Side-chain substitutions in an antibody Fv modelled against a PIN domain protein

The target is a PIN domain-containing protein from Microthrixaceae, or possibly one domain of it: MRLLVDTHVWLWWLAGEPLSKKAADLVADPVNEVWLSSASVWEAAIKASLGKLDVPEGALDASLGFDELAIRWAHAEAVKELPLHHRDPFDRMIIAQAQVESMTIVTRDHQFDAYEVQLVAA

The starting binder is an antibody Fv, with heavy and light variable domains: VH: EVKLDETGGGLVQPGRPMKLSCVASGFSISSFVLNWVRQSPEKGLEWVAQILNKKFNYETYYSDSVKGRFTISRDDSKSSVYLQMNNLRAEDMGIYYCTSQRLLTDYWGQGTLVTVSA VL: DVVMTQTPLSLPVSLGDQASISCRSSQSVTTSFGYYVLHWYLQKPGQSPKLLIYKVSNRFSGVPDRFSGSGSGTDFTLKISRVEAEDLGVYFCSQLSVGSQTFGGGTKLEIK

Predicted structure:
């Protein structure tokens, strides 16, 4: 499987919070890919600059096990075709990327249920 | 089947070199951090060396006991990691494991025995 | 360098007993995010070590719920609620960081 973690799952992972048994088993399986979007890193950086999130130095070094999913033109354009269930541009980018790249999103956010995308409960 | 297979161990005289190899099967090592860890009755488990993935420019790290004598390297196209050991000493004797780590993944090979004897 | 000290070195048990193994680090093993890089491994006879517990208290895939980890600061504990024959072997605590990994001296869990 090709797994794409959402921003909250990534931040919980950094903080040492447990994943669900199913999500943990999938991430532990070396045949699966585990991706982190640049959109999530960007969202976290904005929240940190606004004082809404404390992101200590070394967060990206602690994330070295994730494959980096860059934002490409195809991802950005695909956002246009998403239903308007969310206003959060970062979540919409993650959903568009998952659709374009045929990835399964690892998330606890039930709002993702509204989109045509594969999900694994974190 | 996911596994790591170490080869290249054996008997070596003090001061001589030896090269260990480890081949991964059933998964891609490209996103993984790779290590060598050794085990002896006297010292137990002892980390030896680490090599990061391509995203982190294949940076390498060594324990103080081997720095300057050992070199870790990897070839992702061959699913392989290597340990070049120079100027071997009696304290380098033990079973050498290669390990692969990524997030929650932690896999060890079966080990290869290195014996250092005159 | 982080030194990991385990006690006891040998732990004789009867099947069905509870077992407790202690690990103390010479300095905090906390990341900059305030969680620990403290893990537990089991090495069964004739096998390589296998991850048992990660980040203090999280059971690795396939690990039975009779295993639990706890601790904070520099003091950590692994507990086995009801020892089974398959649990016998040597237990290691470890800290695993980029460029720095250290292991405890091991605790042999054996039948007495």

Binder residues carry the prefix H: or L: for the heavy or light chain, and residues without a prefix belong to the target. Numbering runs sequentially along each chain and follows no antibody convention. All structures and effects described here come from computational predictions assessed at the interface, and none is measured.

The site includes helical residues such as Trp13, Leu14, Ala24, Val27 and Ala28, a loop containing Pro30, and the strand residue Val34. A second stretch runs from Pro56 through a helix bearing Asp61, along the loop Leu64 to Phe66, and into a strand at Asp67 and Glu68. At the start, heavy-chain CDR3 lies against Trp13 and the region around Val27, heavy-chain CDR2 meets Leu64, and light-chain CDR1 reaches Leu14 and Pro56. Each round alters the baseline, meaning the best design so far, and is compared with it.

Round 1. H:Leu104Ile leaves predicted binding essentially unchanged. The leucine, in CDR3, packs against Trp13, Ala24, Val27 and Ala28. Isoleucine is equally large but branches closer to the backbone, and it keeps the Ala24, Val27 and Ala28 contacts while losing Trp13. This nonpolar surface appears to accept either shape. The starting design remains the baseline.

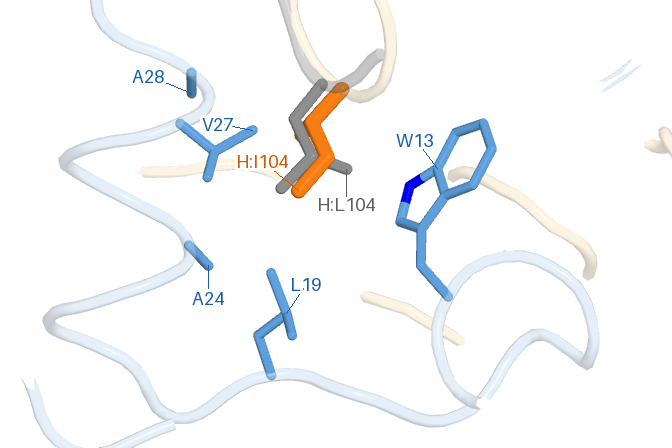
H:Leu104Ile beside target Trp13, Ala24, Val27 and Ala28, with the old side chain in gray, the new one in orange and target residues in blue. The close-ups each come from a single predicted structure, whose polar contacts are dashed; a bond that most other predictions lack is treated as absent in the text.

Round 2. H:Val33Ile/H:Leu104Ile/L:Tyr35Ala improves predicted binding. In heavy-chain CDR1, H:Ile33 rests on Leu64 as the valine did, with an extra carbon to offer, and H:Ile104 behaves as before. In light-chain CDR1, L:Tyr35 lay against Ala15 and Gly16, whereas alanine only grazes that area. Elsewhere, H:Arg102 gains a hydrogen bond to the Asp29 backbone and L:Phe33 gains contact with Gly58. Since H:Leu104Ile is neutral alone, the benefit probably involves one or both of the other changes. All three pass into the new baseline.

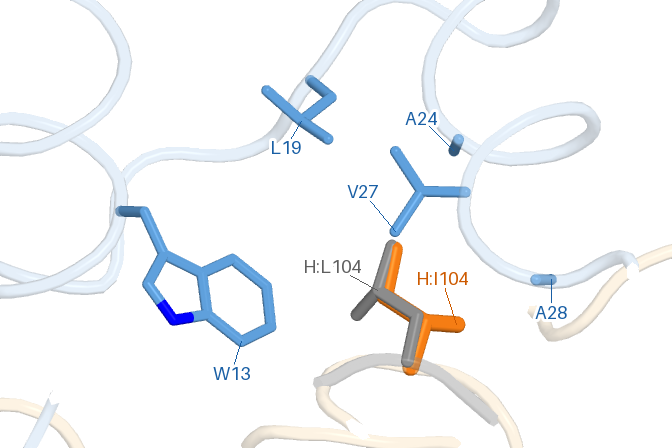
H:Leu104Ile with target Trp13, Leu19, Ala24, Val27 and Ala28.

Round 3. With H:Phe56Tyr, predicted binding stays about the same. In the baseline, this CDR2 phenylalanine packs on Leu64. Tyrosine retains that contact, adds Asp61 and forms a hydrogen bond to the Leu60 backbone. A new hydrogen bond need not bring a net gain, perhaps because both partners must give up water to form it. The substitution is not kept.

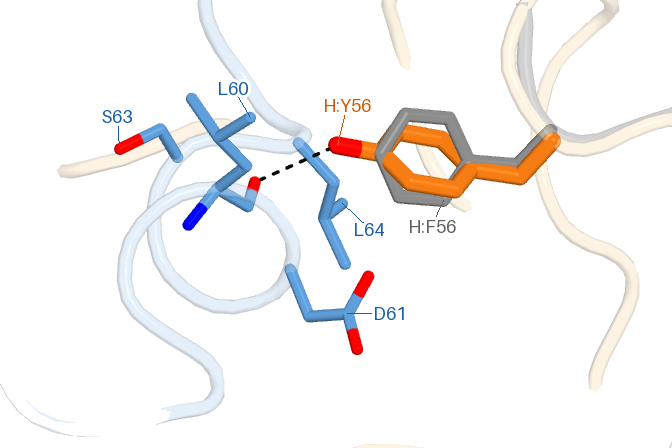
H:Phe56Tyr near target Leu60, Asp61, Ser63 and Leu64.

Round 4. H:Phe32Tyr/H:Ile33Pro/L:Asn58Tyr sharply reduces predicted binding. The complex cannot be modelled with confidence, so only the former contacts can be described: H:Phe32 against Pro30, H:Ile33 against Leu64, and L:Asn58, in CDR2, just brushing Pro18. Proline removes a backbone NH and restricts the chain, which could distort heavy-chain CDR1, but neither tyrosine can be excluded as a cause. The baseline stands.

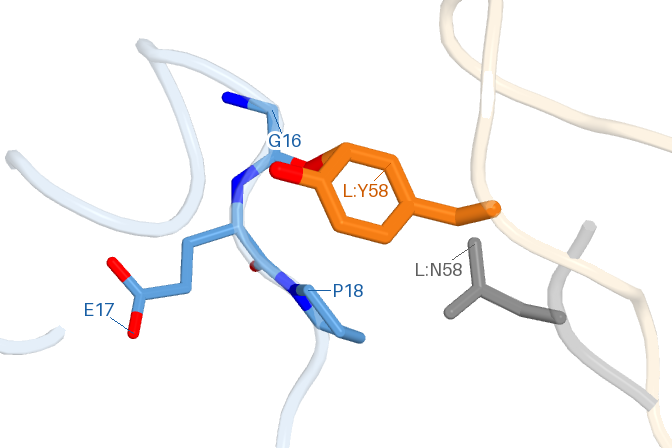
L:Asn58Tyr and target Gly16, Glu17 and Pro18.

Round 5. For H:Lys55Phe/H:Phe56Tyr/H:Arg102Asn, predicted binding is greatly reduced, and no reliable pose emerges. In the baseline, H:Lys55 hydrogen-bonds to the Phe66 backbone, while H:Arg102 bonds to the backbones of Asp29 and Asn32 and packs on Gly65. Phenylalanine has no side-chain donor, and asparagine lacks arginine's reach. H:Phe56Tyr is tolerated alone, so suspicion falls on the loss of one or both long, basic side chains. The set is discarded.

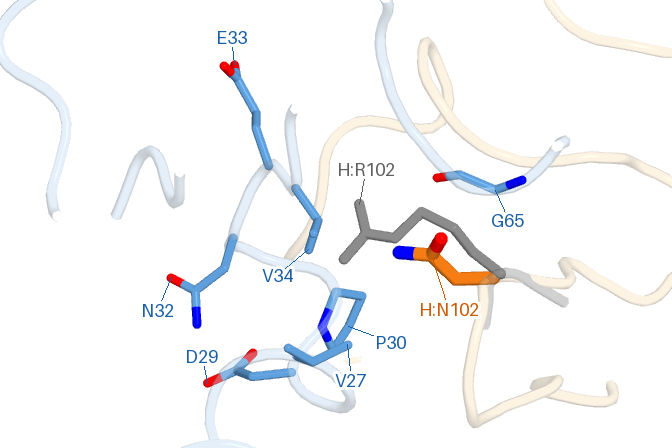
H:Arg102Asn among target Val27, Asp29, Pro30, Asn32 and Gly65.

Round 6. H:Phe27Leu/H:Thr105Val/L:Phe33Tyr also reduces predicted binding by a large margin. In CDR1, H:Leu27 still meets Pro30, as the phenylalanine did. In CDR3, H:Thr105 hydrogen-bonded to the backbones of Val27 and Ala28 and packed on Ala28 and Pro30. Valine, similar in shape but without a hydroxyl, keeps only the Ala28 packing. L:Tyr33 holds Leu14 and Pro56 but loses Gly58, Ala59 and Ala62. Elsewhere, L:Tyr54 gains contact with Trp13, and H:Asn53 loses its bond to the Leu64 backbone. Any of these losses may contribute, and the baseline is retained.

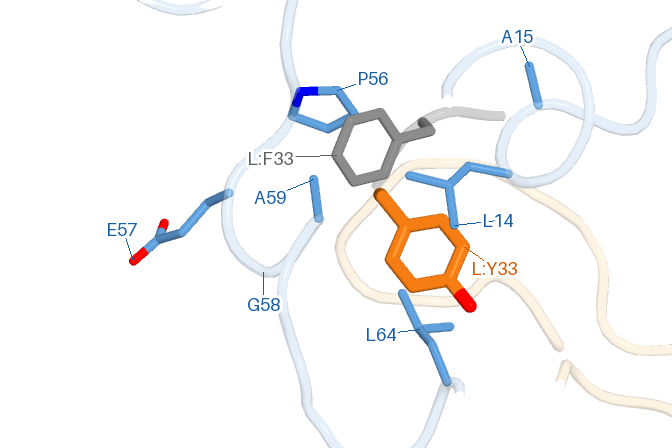
L:Phe33Tyr with target Leu14, Pro56, Gly58 and Ala59.

Round 7. After H:Phe27Leu/H:Asn53Lys/H:Arg102Lys, predicted binding is much reduced. H:Leu27 now scarcely reaches Pro30. In CDR2, H:Lys53 preserves the asparagine's bond to the Leu64 backbone and adds a bond to the Phe66 backbone and a salt bridge with Asp67. L:Val98 also gains packing on Asp61 and Leu64. However, H:Lys102 keeps Asn32 and Gly65 but loses Asp29, H:Thr105 loses Val27 and Pro30, and L:Phe60 leaves Ala28. A weakened hold on the Val27 to Pro30 segment plausibly outweighs the gains. None of the three is adopted.

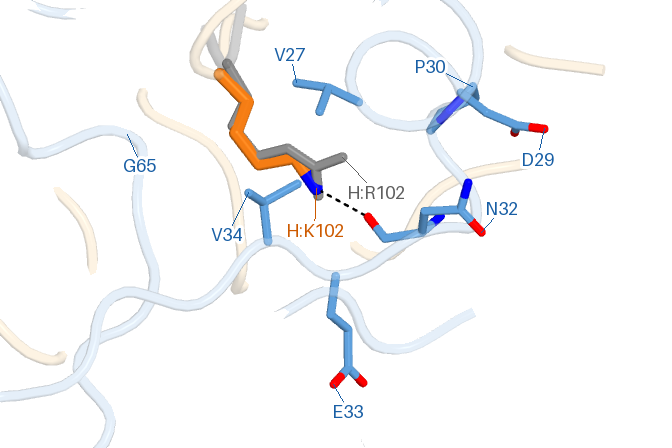
H:Arg102Lys alongside target Val27, Asp29, Pro30, Asn32 and Gly65.

Round 8. L:Phe33His reduces predicted binding. Histidine keeps the packing on Leu14 and Pro56 and adds a hydrogen bond to the Leu14 backbone, but it loses Gly58, Ala59 and Ala62. H:Asn53 also loses its bond to Leu64. The same losses accompanied tyrosine in round 6, suggesting that this patch of proline, glycine and alanine prefers a wholly nonpolar ring. Phenylalanine stays.

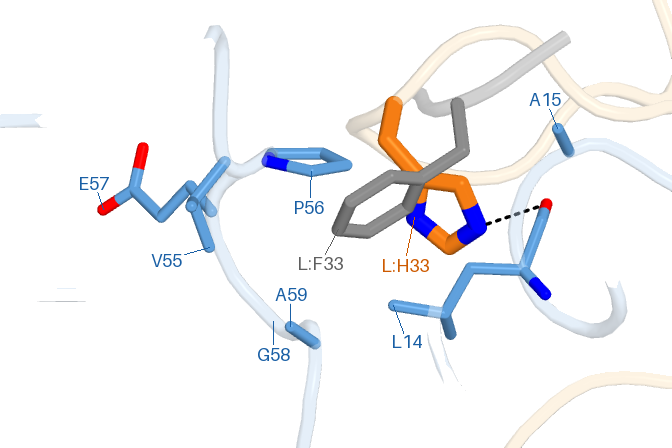
L:Phe33His beside target Leu14, Pro56, Gly58 and Ala59.

Round 9. H:Ser31Thr makes no appreciable difference to predicted binding. Both residues sit at the margin of the interface in CDR1, with only glancing contact with Gly65 and Asp67, so the added methyl has little to pack against. H:Arg102 loses its bond to Asp29 without evident cost, which suggests that this bond alone is not decisive. The baseline keeps serine.

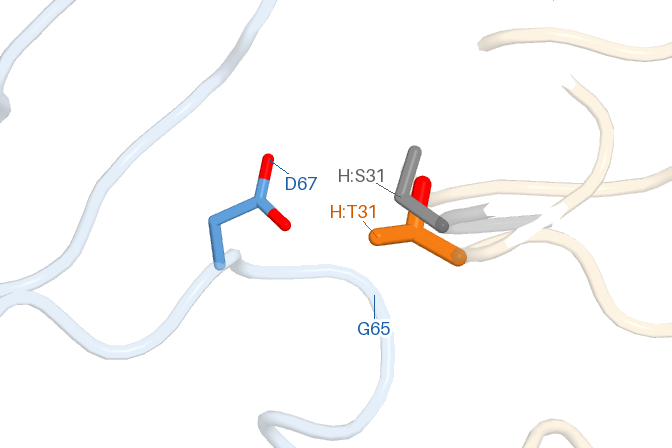
H:Ser31Thr near target Gly65 and Asp67.

Round 10. H:Phe27Val/H:Leu103Arg/H:Thr105Ile leaves predicted binding severely reduced. The pose is too uncertain to give new contacts. H:Leu103, in CDR3, normally occupies a hydrophobic patch formed by Trp13, Val27, Val34, Gly65 and Phe66, where a charge would probably be costly. Isoleucine at H:105 lacks the threonine hydroxyl, and valine at H:27 offers Pro30 less surface than phenylalanine. These possible causes cannot be separated, and the baseline holds.

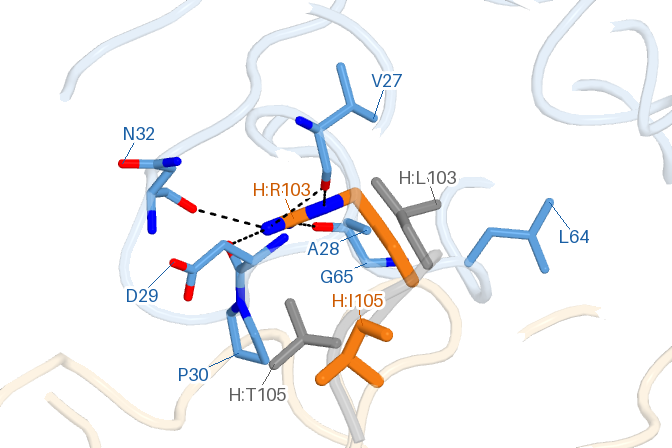
H:Leu103Arg/H:Thr105Ile with target Val27, Ala28, Pro30, Leu64 and Gly65.

Round 11. Under H:Phe27Leu/H:Lys55His/L:Phe33Val, predicted binding is strongly reduced, and the model gives no trustworthy placement of the antibody. The substitutions remove one aromatic ring from Pro30 and another from the surface around Pro56, and they shorten the residue that bonded to the Phe66 backbone. Every variant lacking H:Phe27 has fared badly, though always with other changes present. This set is dropped too.

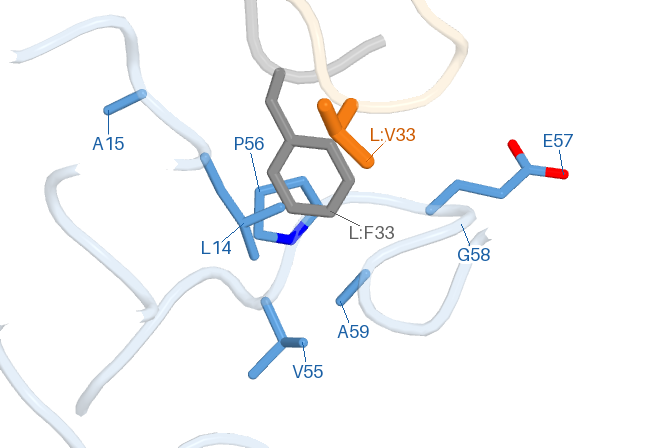
L:Phe33Val and target Leu14, Pro56, Gly58 and Ala59.

Round 12. H:Leu103Ala greatly reduces predicted binding. Alanine still touches Trp13 and Phe66 but no longer reaches Val27, Val34 or Gly65, and L:Ser61 gains only some packing on Asp25. Because the substitution is made alone, the loss can be assigned to this position. Together with the arginine variant, it suggests that the patch needs a side chain both bulky and nonpolar. Leucine is retained.

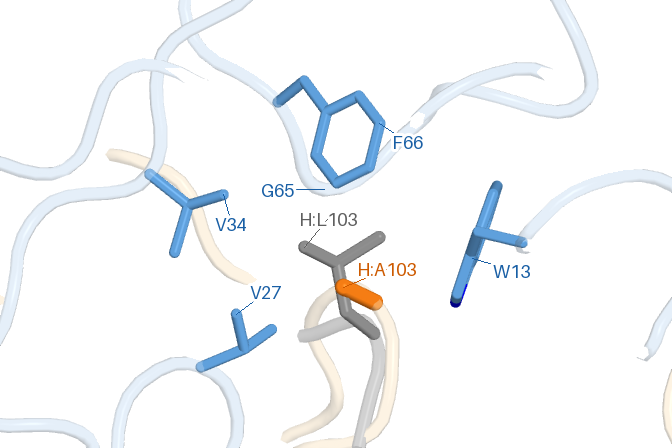
H:Leu103Ala among target Trp13, Val27, Val34, Gly65 and Phe66.

Round 13. With H:Phe56Arg, predicted binding is improved. Arginine keeps the packing on Leu64 and adds a salt bridge with Asp61, while H:Arg102 gains a bond to the Val27 backbone. Arginine's hydrocarbon stem and charged tip suit a leucine lying next to an aspartate. Charge pairing may explain why it helps where neutral tyrosine did not. This design becomes the baseline.

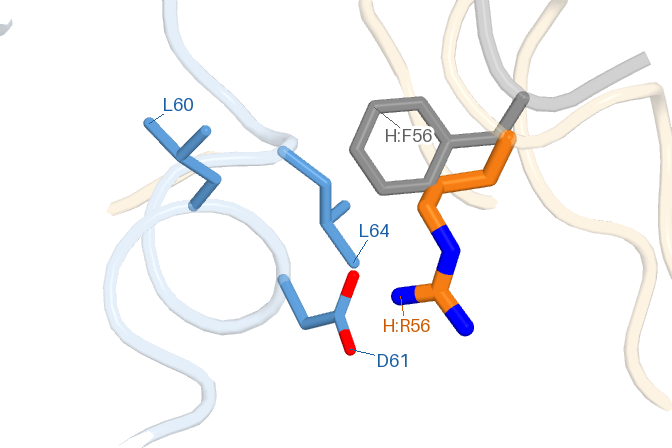
H:Phe56Arg with target Leu60, Asp61 and Leu64.

Round 14. H:Tyr107Val/L:Ser32Glu/L:Phe60Tyr improves predicted binding. H:Val107, in CDR3, packs on Pro30 as the tyrosine did, and L:Tyr60, in CDR2, preserves the contact with Ala28. In CDR1, L:Ser32 skimmed Pro56 and Glu57, and glutamate skims only Glu57. L:Phe33 loses Leu14, and L:Lys55 loses a bond to the Trp13 backbone. The contacts do not explain the gain, and no single substitution can be credited. All three are kept.

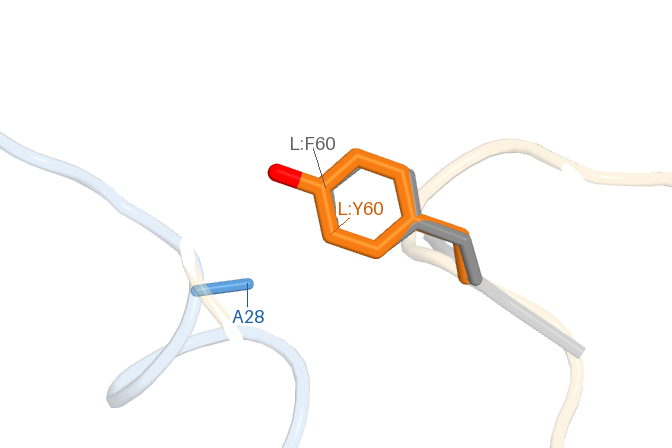
L:Phe60Tyr beside target Ala28.

The best design overall is that of round 14. It carries H:Val33Ile/H:Phe56Arg/H:Leu104Ile/H:Tyr107Val and L:Ser32Glu/L:Tyr35Ala/L:Phe60Tyr, and its predicted binding is greatly improved over the start, with a confidently modelled interface. In this model H:Arg56 packs on Asp61 and Leu64 and bonds to the Asp61 backbone, so its earlier salt bridge is not a fixed feature, while H:Lys55 pairs with Glu68.

The final sequence is: VH: EVKLDETGGGLVQPGRPMKLSCVASGFSISSFILNWVRQSPEKGLEWVAQILNKKRNYETYYSDSVKGRFTISRDDSKSSVYLQMNNLRAEDMGIYYCTSQRLITDVWGQGTLVTVSA VL: DVVMTQTPLSLPVSLGDQASISCRSSQSVTTEFGAYVLHWYLQKPGQSPKLLIYKVSNRYSGVPDRFSGSGSGTDFTLKISRVEAEDLGVYFCSQLSVGSQTFGGGTKLEIK

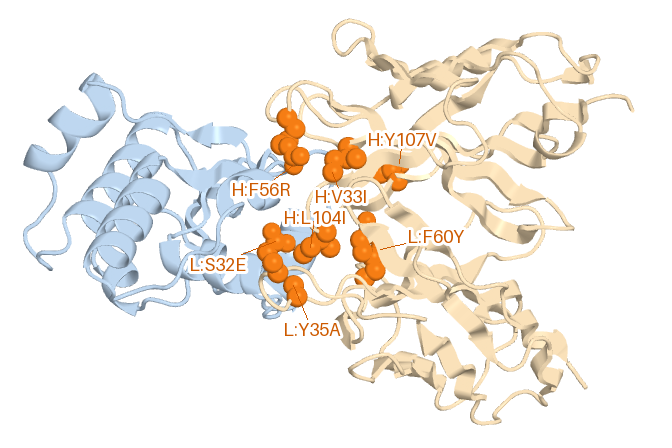
The whole final complex, with the target in pale blue, the binder in pale orange and side chains that differ from the start as orange spheres.

Against this target, the predictions favor an interface built on heavy-chain CDR3, with a bulky nonpolar residue at H:103 filling the patch around Trp13, Val27, Val34 and Phe66. They also favor a nonpolar ring at L:33 against Pro56 and Ala59, and arginine at H:56 between Asp61 and Leu64. Either leucine or isoleucine serves at H:104. Evidence from combined substitutions, which is less direct, supports keeping H:Arg102 and H:Thr105 as hydrogen-bonding partners for the backbone from Val27 to Asn32, H:Phe27 against Pro30, H:Lys55 near Phe66 and Glu68, and an aliphatic residue at H:33 on Leu64. The predictions argue against shrinking H:103 and probably against charging it, against polar rings at L:33, and against trading established nonpolar packing for an extra hydrogen bond.